User: What stands out at this site on the target, the CENP-V/GFA domain-containing protein from Pseudomonadota, is an arginine in a loop close to the chain's end. How does the starting nanobody meet it?
Target sequence: MNMYTGSCLCGGVAFEIDGELEPIQVCHCQQCRKAQGTALVTNIPVETTQLRWVRGEDLLKGYESTPGKQRVFCRECGSPVLSRLESLPGVVRIRAGLLNEALVTRPAFHFYVDSACNWWSIDDDLPQYPAGRS
Starting nanobody: DVQLQASGGGSVQAGGSLRLSCVASQNDSPPYVMGWYRQVPGSQRERVALIIDTRTEYAGSVEGRFTISRDNAKNSIYLQMNNLKPEDSAVYYCRAIYDFFYWGQGTQVTVSS

Backbone model:
Amino acid sequence: MNMYTGSCLCGGVAFEIDGELEPIQVCHCQQCRKAQGTALVTNIPVETTQLRWVRGEDLLKGYESTPGKQRVFCRECGSPVLSRLESLPGVVRIRAGLLNEALVTRPAFHFYVDSACNWWSIDDDLPQYPAGRS
Amino acid sequence: DVQLQASGGGSVQAGGSLRLSCVASQNDSPPYVMGWYRQVPGSQRERVALIIDTRTEYAGSVEGRFTISRDNAKNSIYLQMNNLKPEDSAVYYCRAIYDFFYWGQGTQVTVSS
């Protein structure tokens, strides 16, 4: 049985994910880059039935970056935690950097690479997709 | 929407073989990742095999016995299961991963001793 734990920078938000983790998705979209201040974001899609808030769910704040899409972060320390779509209420995309344990899962692909910044290069041989697929 | 149609389950004796198939409905682009999972009642769903472009990954319990493959022309994946054991009995599900993910309907595999 696999169990993973995660927390924000200040530790006020903490969660558990029960079960195996899906492959990591590497997003290069401009909203991800702005929301996190990074060249890319590493996300893991997680079913909400796998996810349990251990503490600090009341510290989470959402920003609706486009209609129906929320970017959720800890309002105390600013750590981005997850994003979700209203159209897919059973799934969230967790920020992989918050996980505490060594991971078995790995990055699987890059998407939204047409929006990638010009100062950081992809240097792996993973598939690259210009936009999203849904 | 993506529609997944899984088939090929059934009953076999230990040591036998089965081939599962999963066909995704047509859309403008193929999924990033496809895979097979299985579930025994009362247990969590277990990842069995993944295919990411041309790379494959397997659960340790099936490595060397199961082979996942992909036919992009038919938008299909397959799971060839050889040397089946009673422990392989489960409902098998296929999965397609896009920005989010989709499940297929399960197909029952029963391996008798």

Expert: With CDR1 and CDR3. Numbering simply counts along each chain shown. In the modelled pose, the binder's Ser29, Pro30, Tyr32, Tyr98 and Asp99 all touch the target's Arg133. Nearby, binder Phe100 and Phe101 cover nonpolar target residues such as Leu88, Val46 and Val91, while binder Arg95 forms salt bridges with target Glu22 and Glu47. Structures and binding effects alike are computed, the latter by a model scoring generated interfaces; nothing here is measured.

User: Take Ile52Leu/Arg55Tyr/Tyr102Gly as a first candidate. In CDR2, Ile52 sits against the target's Ala108 and Arg55 forms a salt bridge with Asp125; in CDR3, Tyr102 only grazes Ser134. Tighter or looser predicted binding after these changes?

Expert: Much looser, so the working design stays as it is. The model gives no reliable pose, so there are no new contacts to read. Tyr55 cannot replace the charge pairing with Asp125, which may contribute, but the three changes can't be separated.

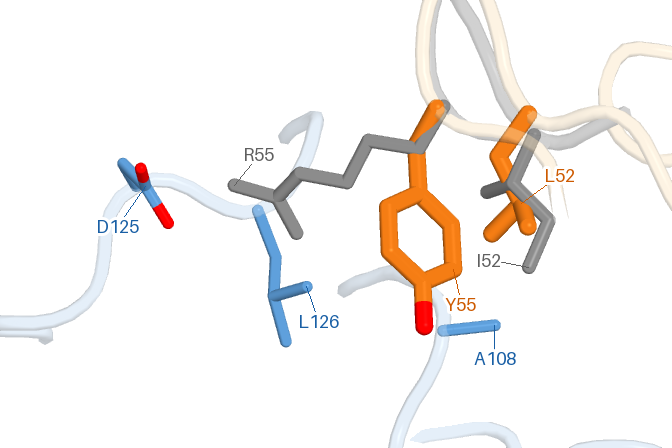
Ile52Leu and Arg55Tyr laid onto the earlier pose, with old side chains gray, new ones orange, and target Ala108, Asp125 and Leu126 blue. Dashes in these pictures mark polar contacts in a single prediction; a bond that most other predictions lack is treated as absent in the text.

User: Next, Pro31Glu/Tyr98Glu. Pro31 in CDR1 lightly touches target Arg133; Tyr98 in CDR3 lies against Arg133 and Ser134, and its backbone hydrogen-bonds to Gln25. Say whether this pair raises predicted binding.

Expert: It doesn't; it lowers it sharply, and the working design is kept. Again no pose is dependable. Glutamate's charge should suit Arg133, yet that doesn't rescue the candidate; losing the aromatic ring at 98 is one possible reason.

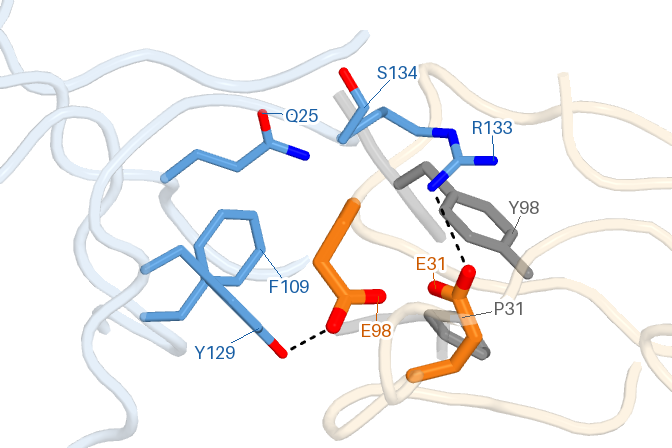
Pro31Glu and Tyr98Glu near target Gln25, Phe109, Tyr129, Arg133 and Ser134.

User: Now Asp99Asn alone, in CDR3. Asp99's side chain hydrogen-bonds to target Tyr112 and to the backbone of Arg133, and its own backbone bonds to Gln25, Arg93 and Arg133. Does the change weaken the predicted interaction?

Expert: No, the interaction is essentially unaffected, and the working design stands. Asn99 keeps those hydrogen bonds, and binder Tyr32 gains one to the backbone of target Ala131. Asparagine is about the same size but uncharged, so the negative charge itself probably matters little here.

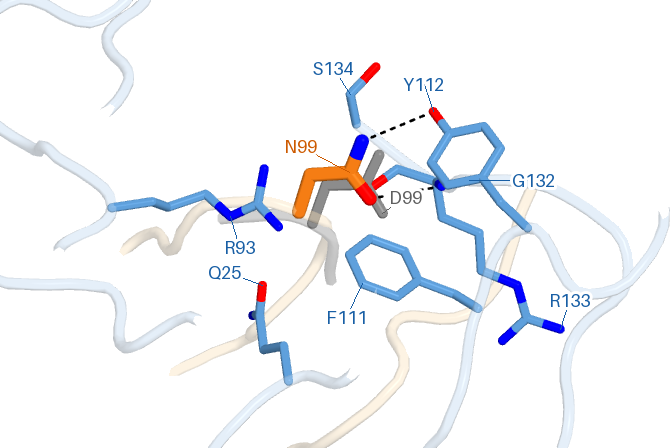
Asp99Asn beside target Gln25, Arg93, Phe111, Tyr112 and Arg133.

User: How does Asp53Glu/Asp99Ala look for predicted binding? Asp53, in CDR2, rests on target Pro127; Asp99 has the contacts just described.

Expert: Promising: predicted binding improves, and both changes are carried forward. Glu53 still meets Pro127 and adds a hydrogen bond to target Tyr129, perhaps because its side chain is longer. Ala99 gives up the bonds to Tyr112 and Arg133 but keeps its backbone bonds to Gln25 and Arg93. Which change helps is unresolved.

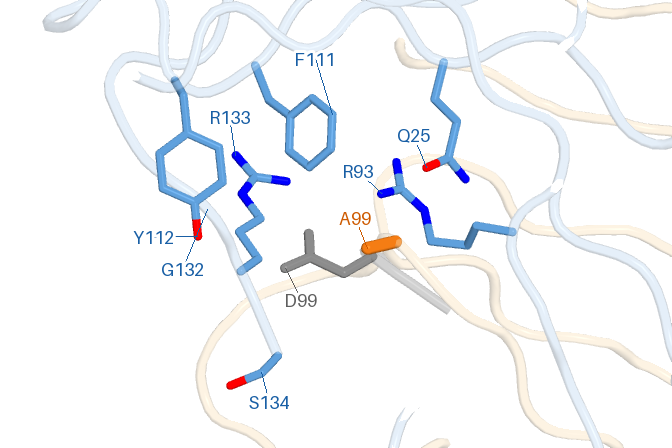
Asp99Ala beside target Gln25, Arg93, Tyr112 and Arg133.

User: From there, Ile52Asn/Glu53Ser/Phe100Tyr. Ile52 touches target Ala108 and Pro127, Glu53 holds Pro127 and Tyr129, and Phe100 in CDR3 lies among Leu85, Leu88, Val91 and Arg93. Tighter or looser, by prediction?

Expert: Neither, really, so the working design doesn't change. Asn52 and Ser53 make only slight contact. Tyr100 keeps most of its neighbors and gains a backbone-to-backbone hydrogen bond with target Ser134, while Ser29, Pro30 and Tyr32 lose contacts with Arg133. Gains and losses may cancel.

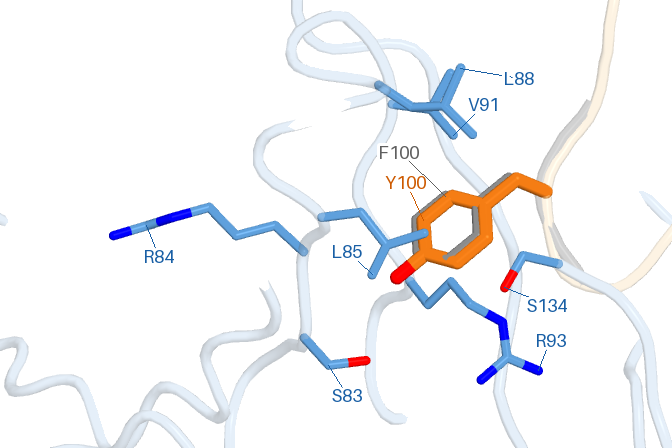
Phe100Tyr among target Leu85, Leu88, Val91, Arg93 and Ser134.

User: Consider Pro30Gly/Tyr32Leu/Phe101Arg. Pro30's backbone hydrogen-bonds to target Arg133. Tyr32 touches Phe109, Phe111, Tyr129 and Arg133, and its side chain bonds to Arg133's backbone. Phe101 in CDR3 covers Glu22, Pro45, Val46, Glu47 and Val91. Say whether this raises predicted binding.

Expert: It doesn't; it lowers it, and none of the three is kept. Gly30 has no lasting contact, Leu32 just reaches Tyr129, and Arg101 only brushes Leu88. Leucine lacks tyrosine's ring and hydroxyl, a likely part of the loss, though the changes came together.

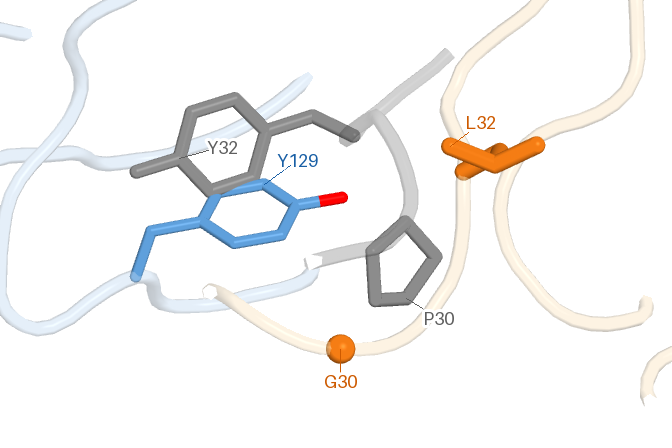
Pro30Gly and Tyr32Leu near target Tyr129, with the old binder laid onto the new pose.

User: Does Asn27Tyr/Tyr32Phe/Tyr98His weaken the predicted interaction? In CDR1, Asn27's side chain hydrogen-bonds to the backbone of target Ser134; Tyr32 and Tyr98 have the contacts already given.

Expert: Yes, it weakens it greatly, and the working design remains. Tyr27 finds no stable partner. Phe32 keeps Phe109, Phe111 and Tyr129 but loses Arg133, and His98 keeps only the backbone bond to Gln25. Phenylalanine has no hydroxyl to bond with Arg133's backbone, which may explain some of the drop.

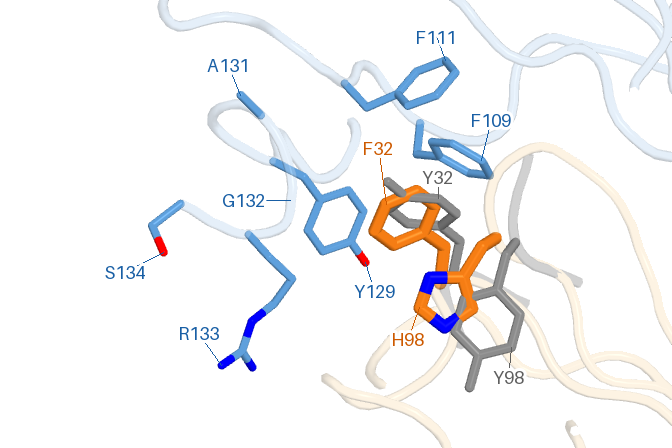
Tyr32Phe and Tyr98His near target Phe109, Phe111, Tyr129, Arg133 and Ser134.

User: How does Tyr32Arg look on its own, given Tyr32's contacts with the three target aromatics and Arg133?

Expert: Poor; predicted binding deteriorates, and Tyr32 stays. Arg32 shifts to target Pro127 and Tyr129, while Ser29 and Pro30 lose Arg133 and Glu53 loses its hydrogen bond to Tyr129. Repulsion between two arginines is a plausible cause.

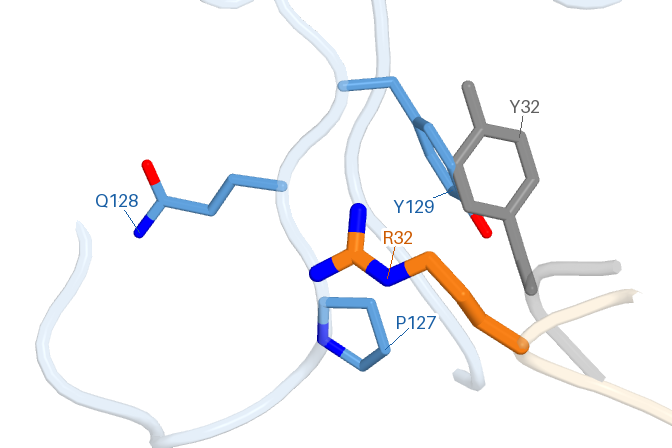
Tyr32Arg near target Pro127, Gln128 and Tyr129, with the old binder laid onto the new pose.

User: Next is Ser29Glu/Ala99Pro. Ser29 in CDR1 touches target Arg133; Ala99 touches Arg93 and Phe111, with backbone hydrogen bonds to Gln25 and Arg93. Tighter or looser predicted binding?

Expert: Looser, so neither change is kept. Glu29 makes only slight contact with Arg133. Pro99 now meets Arg133 but loses both backbone bonds, perhaps because proline's backbone is less able to hydrogen-bond. The pair can't be untangled.

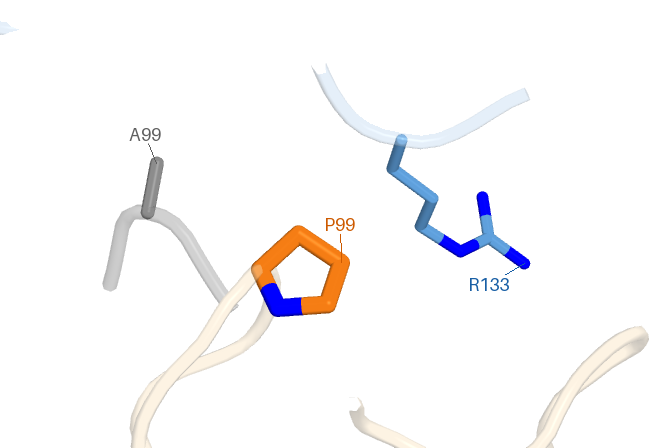
Ala99Pro near target Arg133, with the old binder laid onto the new pose.

User: Now Phe101Leu by itself, where Phe101 covers target Glu22, Pro45, Val46, Glu47 and Val91. Say whether it raises predicted binding.

Expert: It does, and Leu101 joins the working design. It keeps every one of those contacts except Glu47. Leucine is still nonpolar, which suits Pro45, Val46 and Val91, but the contacts don't show why it should beat phenylalanine.

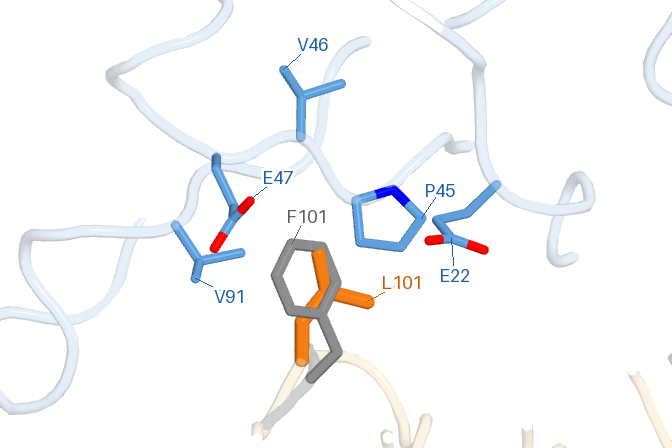
Phe101Leu against target Glu22, Pro45, Val46, Glu47 and Val91.

User: Does Ala99Glu weaken the predicted interaction? Ala99 now has a backbone hydrogen bond to target Arg93 and touches Arg93 and Phe111.

Expert: Yes, it weakens it, and Ala99 stays. Glu99 keeps those contacts and even adds a backbone bond to Gln25, so the contacts don't explain the loss. The larger side chain may fit less well.

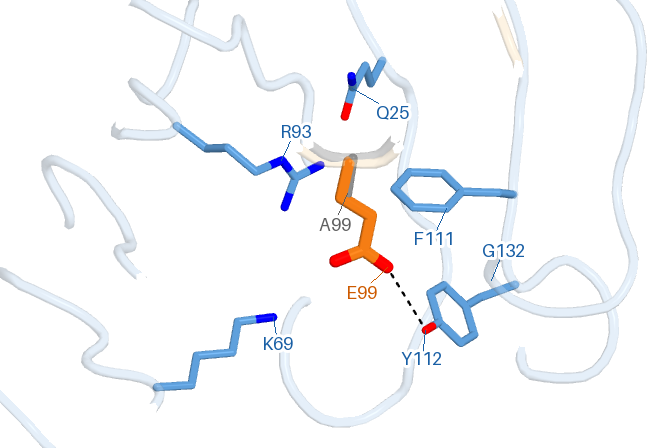
Ala99Glu near target Gln25, Lys69, Arg93, Phe111 and Tyr112.

User: How does Pro30Ile look? Pro30's backbone hydrogen-bonds to target Arg133.

Expert: Poor; predicted binding falls, and Pro30 is retained. Ile30 makes the same backbone bond, so the contacts again give no answer. Losing proline's rigidity is one possibility.

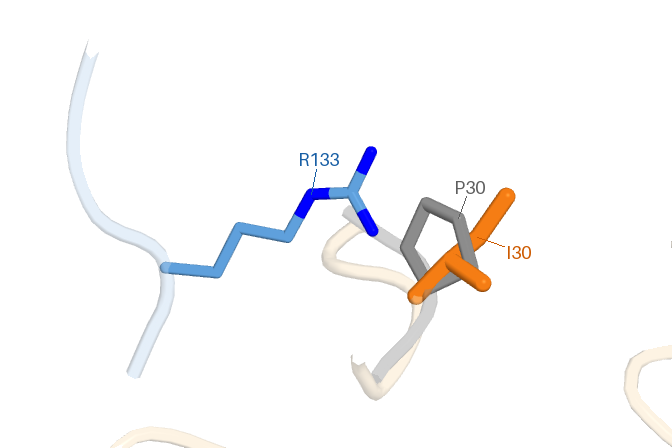
Pro30Ile beside target Arg133.

User: Then Pro30Arg/Tyr98Phe/Leu101Ile. Pro30 bonds to target Arg133, Tyr98 lies on Arg133 and Ser134 with a backbone bond to Gln25, and Leu101 covers Glu22, Pro45, Val46 and Val91. Tighter or looser, by prediction?

Expert: Much looser, and the working design is unchanged. Arg30 keeps its backbone bond but brings a second positive charge close to Arg133, a likely problem. Phe98 loses the bond to Gln25, Ile101 trades Glu22 for Glu47, and binder Arg95 loses its salt bridge with Glu47. No single change can be blamed.

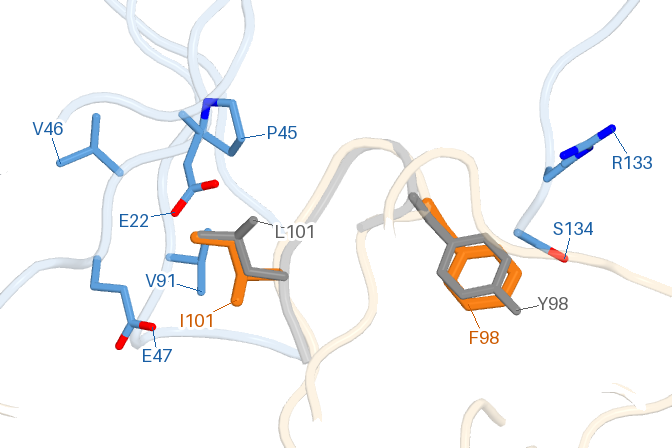
Tyr98Phe and Leu101Ile near target Pro45, Val46, Val91, Arg133 and Ser134.

User: Say whether Ser29Gln/Tyr98Phe/Phe100Gly raises predicted binding. Ser29 touches target Arg133, Tyr98 has the contacts just listed, and Phe100 covers Leu85, Leu88, Val91 and Arg93.

Expert: It does, and all three changes are carried forward. Phe98 keeps its backbone bond to Gln25 and now touches Phe109, Phe111, Tyr129, Gly132 and Arg133; a less polar ring may suit these aromatics. Gly100 swaps its nonpolar contacts for a backbone-to-backbone bond with Ser134, and Gln29 only skims Arg133. The credit can't be divided.

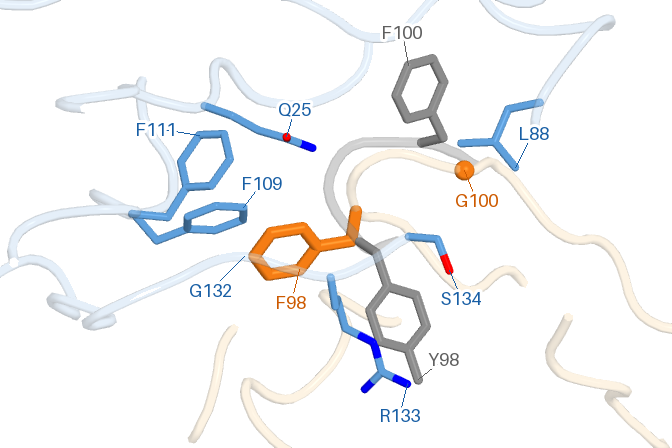
Tyr98Phe and Phe100Gly near target Gln25, Leu88, Phe109, Phe111 and Arg133.

User: And Asp28Glu/Tyr32Arg/Gly100Arg? Asp28's backbone and Tyr32 both hydrogen-bond to target Arg133, and Gly100 bonds to Ser134. Does this weaken the predicted interaction?

Expert: Yes, severely, and none of it is kept. Glu28 has no steady contact, Arg100 moves onto Leu88, and Arg32 meets Tyr129 with its charge close to Arg133. Like charges probably contribute, as they may have for Tyr32Arg alone.

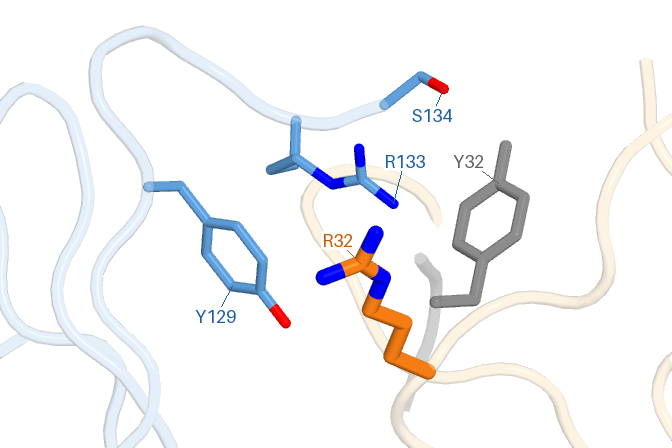
Tyr32Arg near target Tyr129, Arg133 and Ser134.

User: So which design comes out best?

Expert: The one carrying Ser29Gln, Asp53Glu, Tyr98Phe, Asp99Ala, Phe100Gly and Phe101Leu. Its predicted binding is far better than the starting nanobody's, and its modelled interface is confident.
Best design: DVQLQASGGGSVQAGGSLRLSCVASQNDQPPYVMGWYRQVPGSQRERVALIIETRTEYAGSVEGRFTISRDNAKNSIYLQMNNLKPEDSAVYYCRAIFAGLYWGQGTQVTVSS

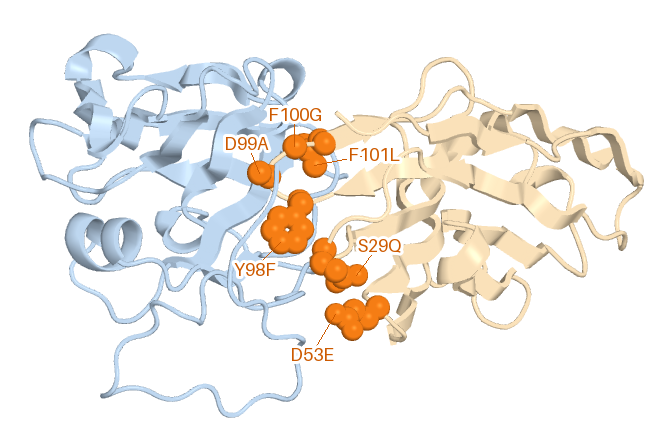
The whole complex, with the target pale blue, the binder pale orange, and the side chains that differ from the start shown as orange spheres.

User: What does this target want from a binder, then?

Expert: Around target Arg133, the predictions favor Tyr32 and Pro30. Arginine at 32 and isoleucine at 30 each lower predicted binding alone, and the other replacements there appear only in losing groups. Added positive charge near Arg133 is best avoided.

At 98, they favor an aromatic ring that can reach Phe109, Phe111 and Tyr129. Phenylalanine is in the best design, but it also appears in a losing group, so its own effect is unproven. At 99, a small alanine looks suitable: glutamate is worse alone, and proline is worse alongside another change. At 101, leucine beats phenylalanine in a direct comparison, facing Pro45, Val46 and Val91.

Glu53, which hydrogen-bonds to Tyr129, and Gly100, which bonds to Ser134 through its backbone, both arrived with other changes, so their support is weaker. Binder Arg95, never varied, pairs with Glu22 and Glu47; opposite charge makes it a sensible residue to keep.